Designing a minibinder for a Burkholderiaceae universal stress protein

Target sequence: MYRKILVALDGSRLSLRAMDEAIQIAKLTHAHVHGVYVLDRAPAFPYTCHYDMAQLEAAFSHLGHASLDEATRALAVAGVDADTELIETKSMTEDIAACLQRCVKRYKPDLVVMGTHGRRGMRRSVFGSVAEQFVRGSTCPVLLVRAKRGKS

Starting binder: MDLIEIFAELIKRRPDPDDDDVLTLVVRAGGMSLADLQRSVAAVKTDGRLDVKADEFDGFRIVRFRRKS

Predicted structure:
């Protein structure tokens, strides 16, 4: 049976847990895994000097590619059918969730896996802002992975 | 194998039985009937090793999976 899983990555430990869950699902279902790292350029657009913009973009791109390389390696070691993609927000008004939805339209996954909180998640929210915005626009099932609660 | 069964299996396969992980599945309420959801949840709970809770929030059905303590 054919299955396609999209995993949202942002370099956080939680997004790596989300990828681990996607890997386990793919092993059970023989699904293809598509790992997507979103480079959020929105904070950079309105406030950087033009002479500093190239350095800022290069730093963001380097971080995104390093994280994607780690994910690609983990997927290869796991032996699942997978590939990865880096995508960027297109404007000051496109948030990370909207960017992910563009990828969903192309890849057409049966399941999306993501962390409940990304790099900038809120401690007491049930959903992080990215997860909430993505879910509200989504037509396919979404699996949310959360951090383990501290017990001490 | 439907998604409810897959996620139930993931939780049962946790390598650390003391792991307090929760998997949360979110689906639009219009995309899955409550009766079908309840039947799938009931089927996976017969194992006795799972705590599966289904709820509704803001037009979505939310299913949380964890191992029974």

Every structure and outcome here is a computed prediction, and nothing has been measured.

How does p.Gly31Gln + p.Ser69Asn compare with the starting binder, the first baseline? Neither loop residue has a steady target contact.

Result: Predicted binding is essentially unchanged, so the baseline stays. Gln31 hydrogen-bonds to the backbone of target Thr139 and rests against Cys140, to no evident benefit.

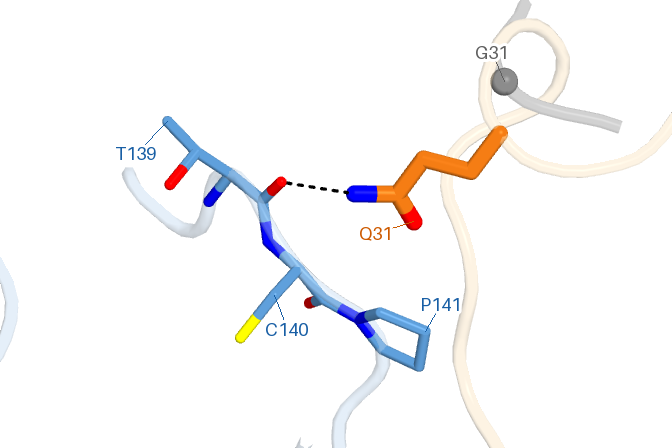
Binder p.Gly31Gln beside target Thr139, Cys140 and Pro141, with the old side chain gray, the new one orange and target residues blue. Only one of the repeated predictions is pictured each time, with dashes for its possible hydrogen bonds; some don't hold up in repeat predictions, and the text doesn't count them.

What does p.Arg14Leu + p.Asp20Tyr + p.Leu25Met do? Arg14 forms a salt bridge with target Glu21, Asp20 grazes target Arg146 and Lys148, and Leu25 skims target residues 141–143.

Result: It scores far below the baseline and cannot be placed reliably on the target. Removing two charges beside a charged surface may contribute.

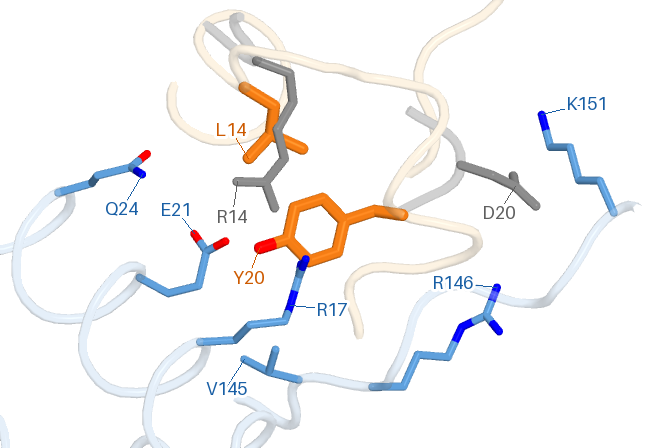
Binder p.Arg14Leu + p.Asp20Tyr, overlaid on the baseline pose near target Glu21 and Arg146.

How does p.Leu10Phe + p.Val26Ile + p.Phe60Leu fare? Leu10 lies against target Gln24, Ile25 and Leu28. Val26 pairs its backbone with target Val142 and touches Leu144, while Phe60 contacts target Val135.

Result: This is a poorer predicted binder. Phe10 trades target Leu28 for Glu21, Ile26 adds target Phe127 and Val135, and Leu60 keeps its contact. Binder Ile6 loses target Ile25, perhaps displaced by the new ring.

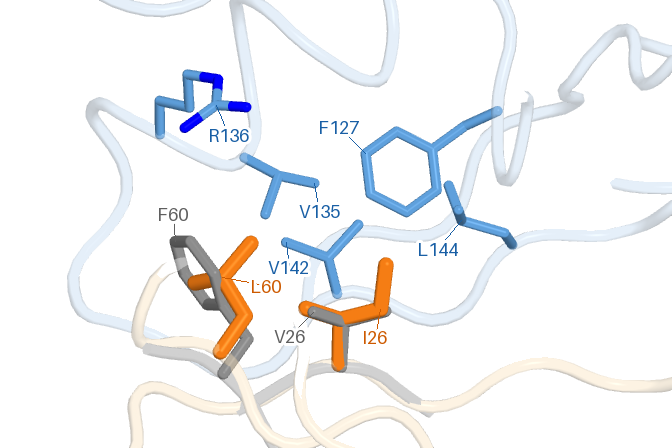
Binder p.Val26Ile + p.Phe60Leu beside target Phe127, Val135 and Leu144.

What about p.Phe7Gln + p.Leu10Met + p.Arg13Pro? In the binder's first helix, Phe7 covers target Ile25, Leu111 and Leu143, Leu10 meets target Gln24, Ile25 and Leu28, and Arg13 brushes that same Leu28.

Result: The variant ranks far worse, with no trustworthy bound structure. Glutamine probably suits the hydrophobic patch badly, and proline may distort the helix.

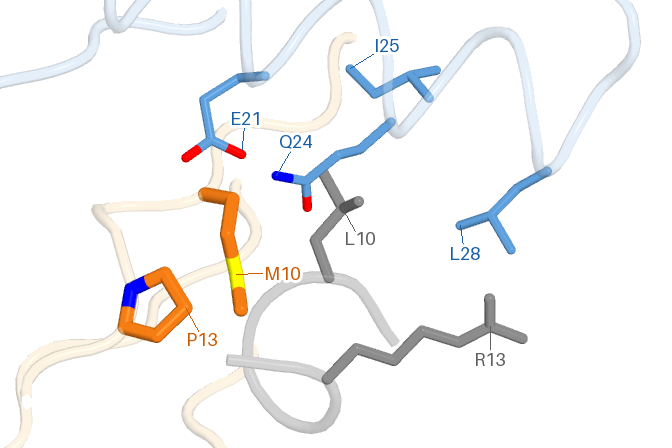
Binder p.Leu10Met + p.Arg13Pro, overlaid on the baseline pose near target Gln24, Ile25 and Leu28.

What follows from p.Val22Thr + p.Ser40Ile + p.Phe60His? Val22 leans on target Arg146 and Phe60 on target Val135, while Ser40 makes no lasting contact.

Result: Predicted binding is greatly reduced, and the placement is uncertain. Two nonpolar contact residues become more polar, which could explain it.

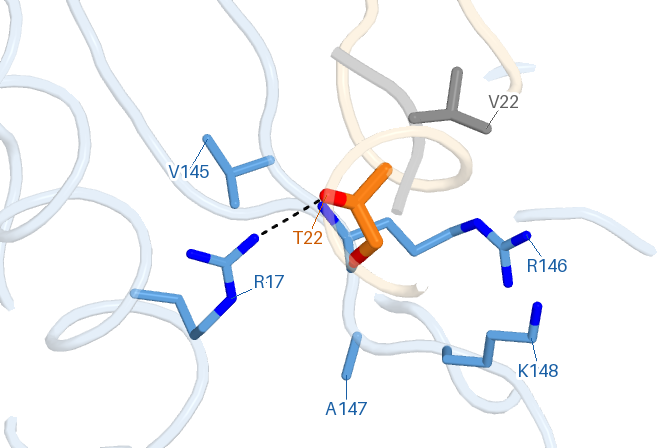
Binder p.Val22Thr near target Val145, Arg146 and Lys148.

How does p.Pro17Tyr + p.Phe57Tyr compare? Neither loop residue Pro17 nor strand residue Phe57 steadily touches the target.

Result: It outperforms the baseline in silico and replaces it. Tyr17 hydrogen-bonds to target Glu21, and Tyr57 settles against target Val126 and Phe127. Either tyrosine may help by widening the interface.

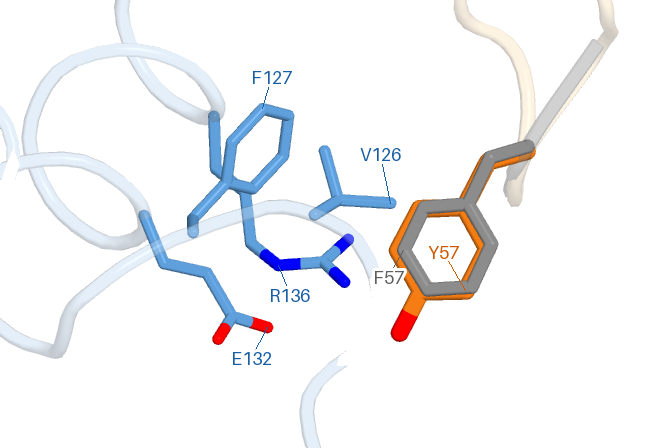
Binder p.Phe57Tyr beside target Val126 and Phe127.

What is the effect of p.Thr24Ile + p.Phe60His? Thr24 pairs its backbone with target Leu144, and Phe60 now touches target Val135 and Arg136.

Result: It ranks worse. Ile24 keeps the pairing and gains target Phe127, but His60 retains only target Val135. Histidine may cover this spot less well than phenylalanine.

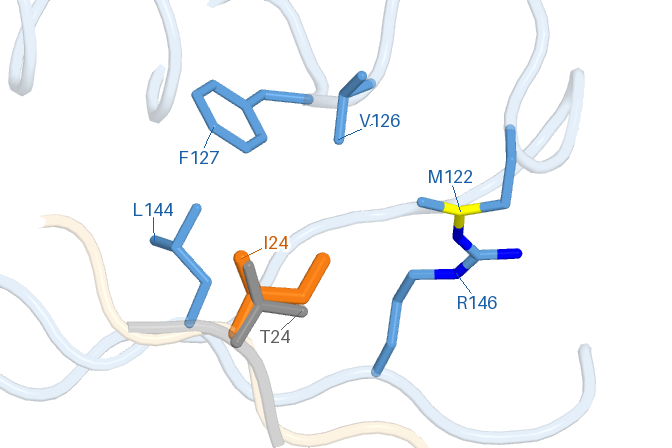
Binder p.Thr24Ile beside target Phe127 and Leu144.

Where does p.Leu10Ile + p.Arg14Glu + p.Asp20Gly land? Leu10 contacts target Gln24, Ile25 and Leu28. Arg14 forms salt bridges with target Asp20 and Glu21, and the binder's own Asp20 engages target Arg146, Lys148 and Arg149.

Result: It scores below the baseline. Ile10 preserves its contacts, whereas Glu14 and Gly20 hold none. Lost charge pairing, with a new acid facing an acidic patch, is the likely cost.

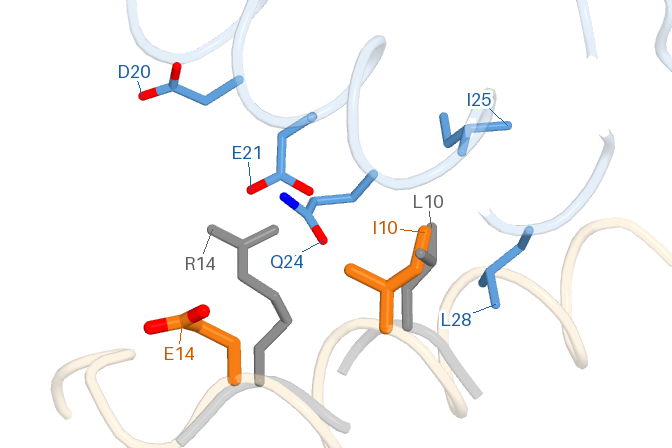
Binder p.Leu10Ile + p.Arg14Glu beside target Asp20, Glu21, Gln24 and Ile25.

What happens with p.Leu3Ile + p.Val26Ile? Leu3 touches target Tyr2 and Pro141. Val26 pairs with target Val142 and now nestles against Phe127, Val135 and Leu144.

Result: This is a much poorer predicted binder. Both isoleucines keep the same partners, so their contacts do not explain the drop, although binder Asp20 loses its salt bridge to target Arg146.

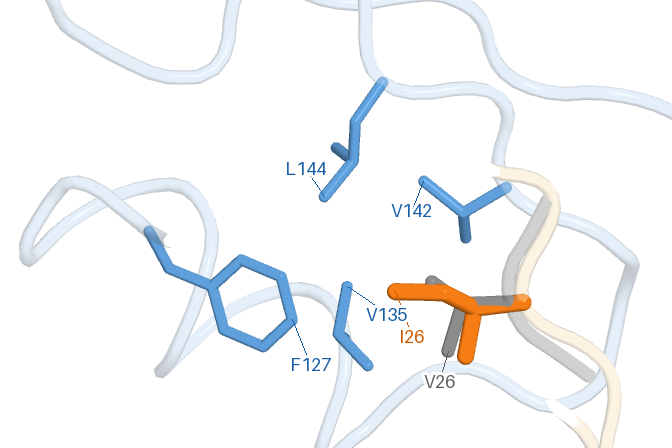
Binder p.Val26Ile among target Phe127, Val135, Val142 and Leu144.

How does p.Arg14His + p.Arg28Gln + p.Arg66Ser perform? Arg14 bridges to target Asp20 and Glu21, Arg28 hydrogen-bonds to the backbone of target Arg136 and Ser138, and Arg66 sits near the like-charged target Arg146.

Result: It underperforms badly in silico. His14 only grazes target Gln24, Gln28 bonds to the backbone of target Val135, and Ser66 has no partner. The lost polar contacts may together outweigh any relief from repulsion.

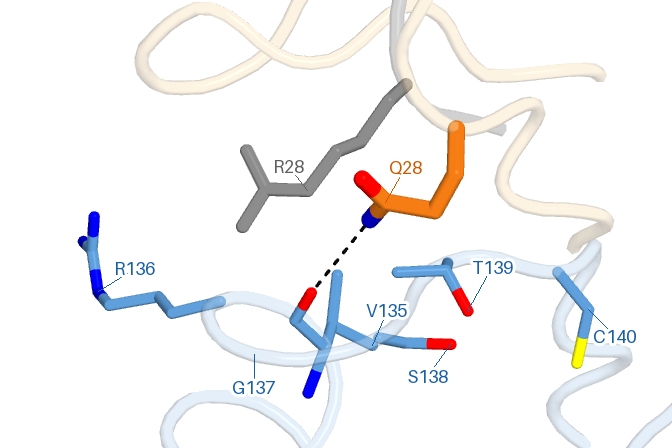
Binder p.Arg28Gln beside target Val135, Arg136 and Ser138.

What comes of p.Leu3Glu + p.Val27Ile + p.Arg28Pro? Leu3 touches target Tyr2 and Pro141, Val27 shares that proline, and Arg28 bonds to the backbone of target Arg136 and Ser138.

Result: Predicted binding is improved, making this the baseline. Glu3 keeps only target Tyr2 and Ile27 loses contact, while Pro28 fits against target Thr139, Cys140 and Pro141. Its compact ring may suit this loop, though no change is isolated.

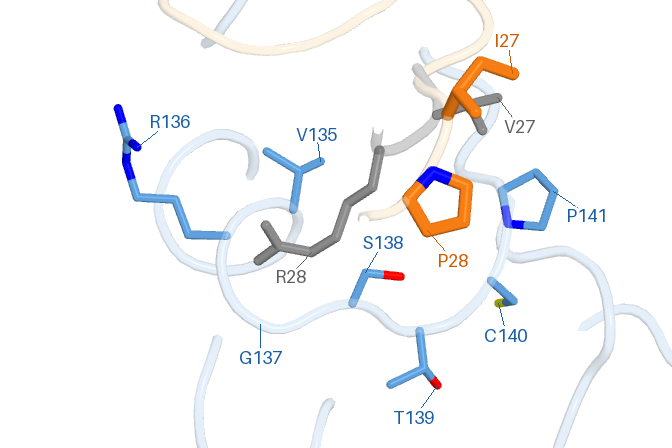
Binder p.Val27Ile + p.Arg28Pro beside target Thr139, Cys140 and Pro141.

How does p.Arg14Ile + p.Tyr57His + p.Arg64Asn rank? Arg14 pairs with target Asp20 and Glu21, Tyr57 now lies along target residues 124–127, and Arg64 skims target Val126.

Result: It ranks about level and is not kept. Ile14 touches target Gln24, His57 retains target Phe127, and Asn64 hydrogen-bonds to target Arg146. Gains may offset losses, and the Arg14 salt bridges appear dispensable here.

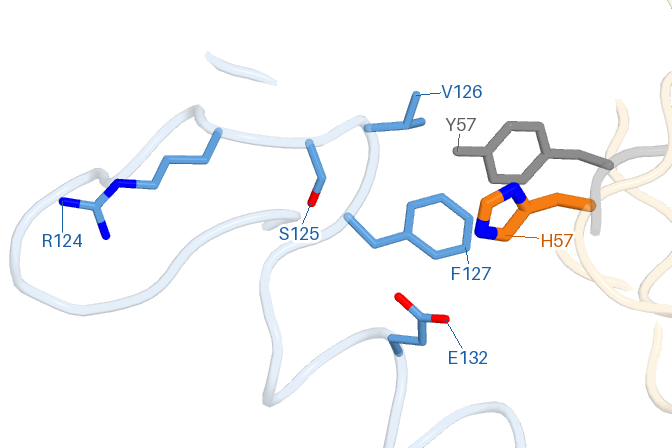
Binder p.Tyr57His beside target Arg124, Ser125, Val126 and Phe127.

What does p.Leu10Ile + p.Ser69Asn bring? Leu10 rests on target Gln24, Ile25 and Leu28, and Ser69 has no steady partner.

Result: It scores above the baseline and is carried forward. Neither position changes partners, but binder Val22 gains a backbone bond with target Arg146. Ile10 may fit subtly better, which would point to the other changes as the cause of its earlier poor showing.

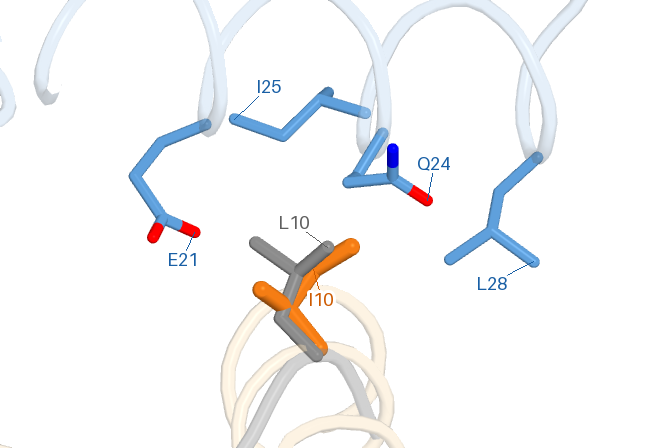
Binder p.Leu10Ile beside target Gln24, Ile25 and Leu28.

What about p.Glu3Leu + p.Asp18Gly? Glu3 touches target Tyr2, and Asp18 forms a salt bridge with target Lys148.

Result: Predicted binding is sharply reduced. Leu3 adds target Leu111 and Pro141, but Gly18 loses the bridge and binder Val22 its backbone bond. A more flexible loop may unsettle the adjoining strand.

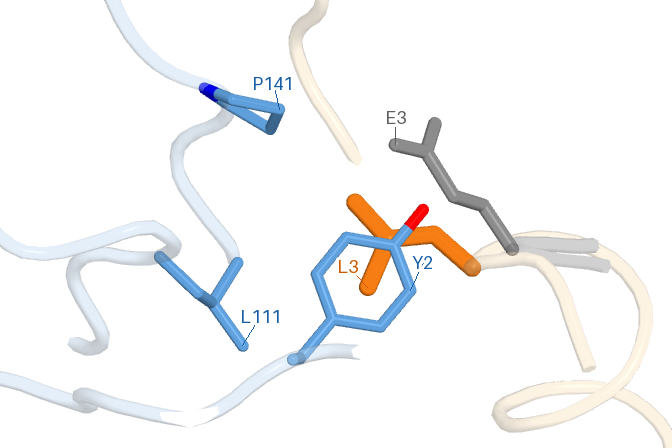
Binder p.Glu3Leu beside target Tyr2, Leu111 and Pro141.

How does p.Phe7Val + p.Thr24Ile + p.Gly31Gln do? Phe7 contacts target Tyr2, Ile25, Leu111 and Leu143, Thr24 pairs with target Leu144, and Gly31 has no stable contact.

Result: This is a better predicted binder and becomes the baseline. Val7 touches only target Leu143, Ile24 keeps the pairing, and Gln31 bonds to the backbone of target Thr139. Binder Ile6 regains target Ile25, so the smaller valine may let the helix reseat, though the credit cannot be divided.

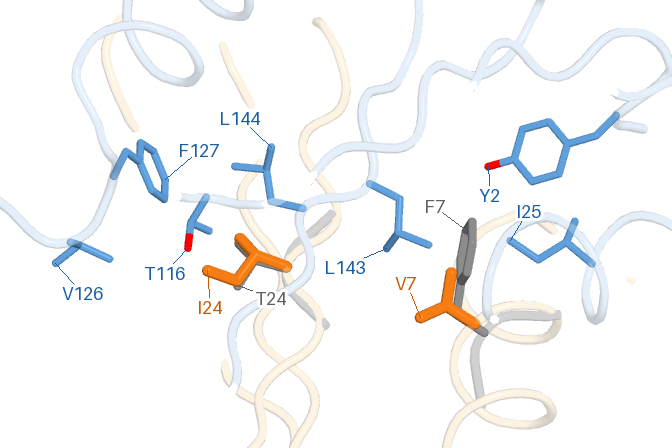
Binder p.Phe7Val + p.Thr24Ile near target Ile25, Leu143 and Leu144.

What does p.Glu3Ala + p.Ile10Arg + p.Leu23Ile yield? Glu3 touches target Tyr2, Ile10 target Gln24 and Ile25, and Leu23 target Glu21 and Val145.

Result: It underperforms the baseline in silico. Ala3 adds target Pro141, Arg10 forms a salt bridge with target Glu21, and Ile23 shifts to target Leu143. Placing a charge against nonpolar target Ile25 may cost more than the bridge returns.

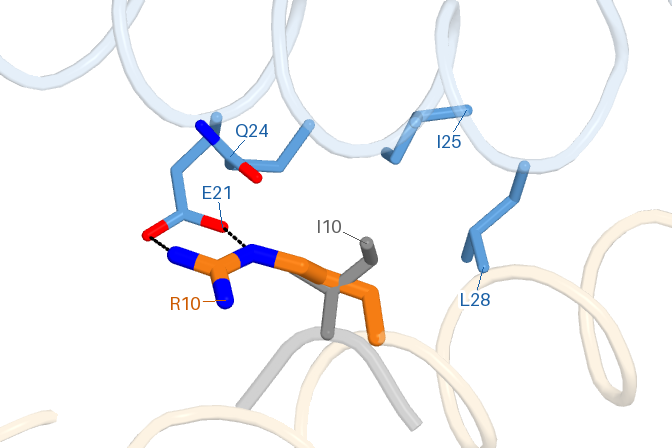
Binder p.Ile10Arg beside target Glu21, Gln24 and Ile25.

How does p.Ile10Phe + p.Asp21Ala compare? Ile10 sits on target Gln24 and Ile25, and Asp21 forms a salt bridge with target Arg17.

Result: It ranks far worse. Ala21 loses the bridge, Phe10 reaches target Glu21, and binder Tyr17 loses its hydrogen bond there. As with the earlier Phe10, binder Ile6 leaves target Ile25, suggesting crowding.

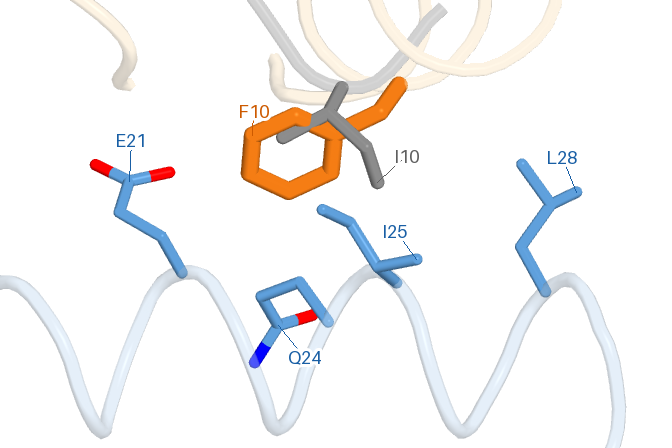
Binder p.Ile10Phe beside target Glu21, Gln24 and Ile25.

The best design overall is the baseline formed by p.Phe7Val + p.Thr24Ile + p.Gly31Gln, including the changes kept before it. It ranks far better than the start and has a confidently predicted interface.

Final binder: MDEIEIVAEIIKRRPDYDDDDVLILVIPAGQMSLADLQRSVAAVKTDGRLDVKADEYDGFRIVRFRRKN

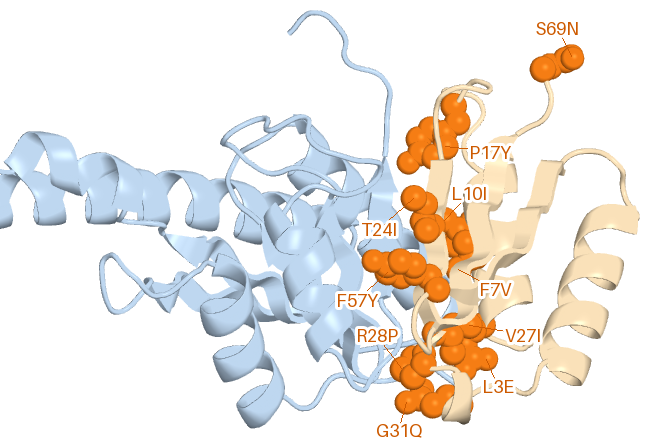
The final complex, with the target pale blue, the binder pale orange and side chains that differ from the start as orange spheres.

What does this target want from a binder? The predictions favor a strand whose Val22, Ile24 and Val26 pair their backbones with target Arg146, Leu144 and Val142, followed by Pro28 against target residues 139–141. Beside it, they favor aliphatic helix residues, Ile6, Val7 and Ile10, over target Ile25 and Leu143, with Glu3 next to target Tyr2.

Around this core, the favored binder has Phe60 on target Val135, Tyr17 and Arg14 facing target Glu21, Tyr57 and Asp58 facing target Arg136, and acids at 18, 20 and 21 near target Arg17, Arg146 and Lys148.

The predictions disfavor variants that remove those loop acids, put phenylalanine or arginine at binder position 10, enlarge Val26, replace Phe60, or bring Gln7 and Pro13 into the helix. Each of these changes comes with others, so the individual preferences remain inferences.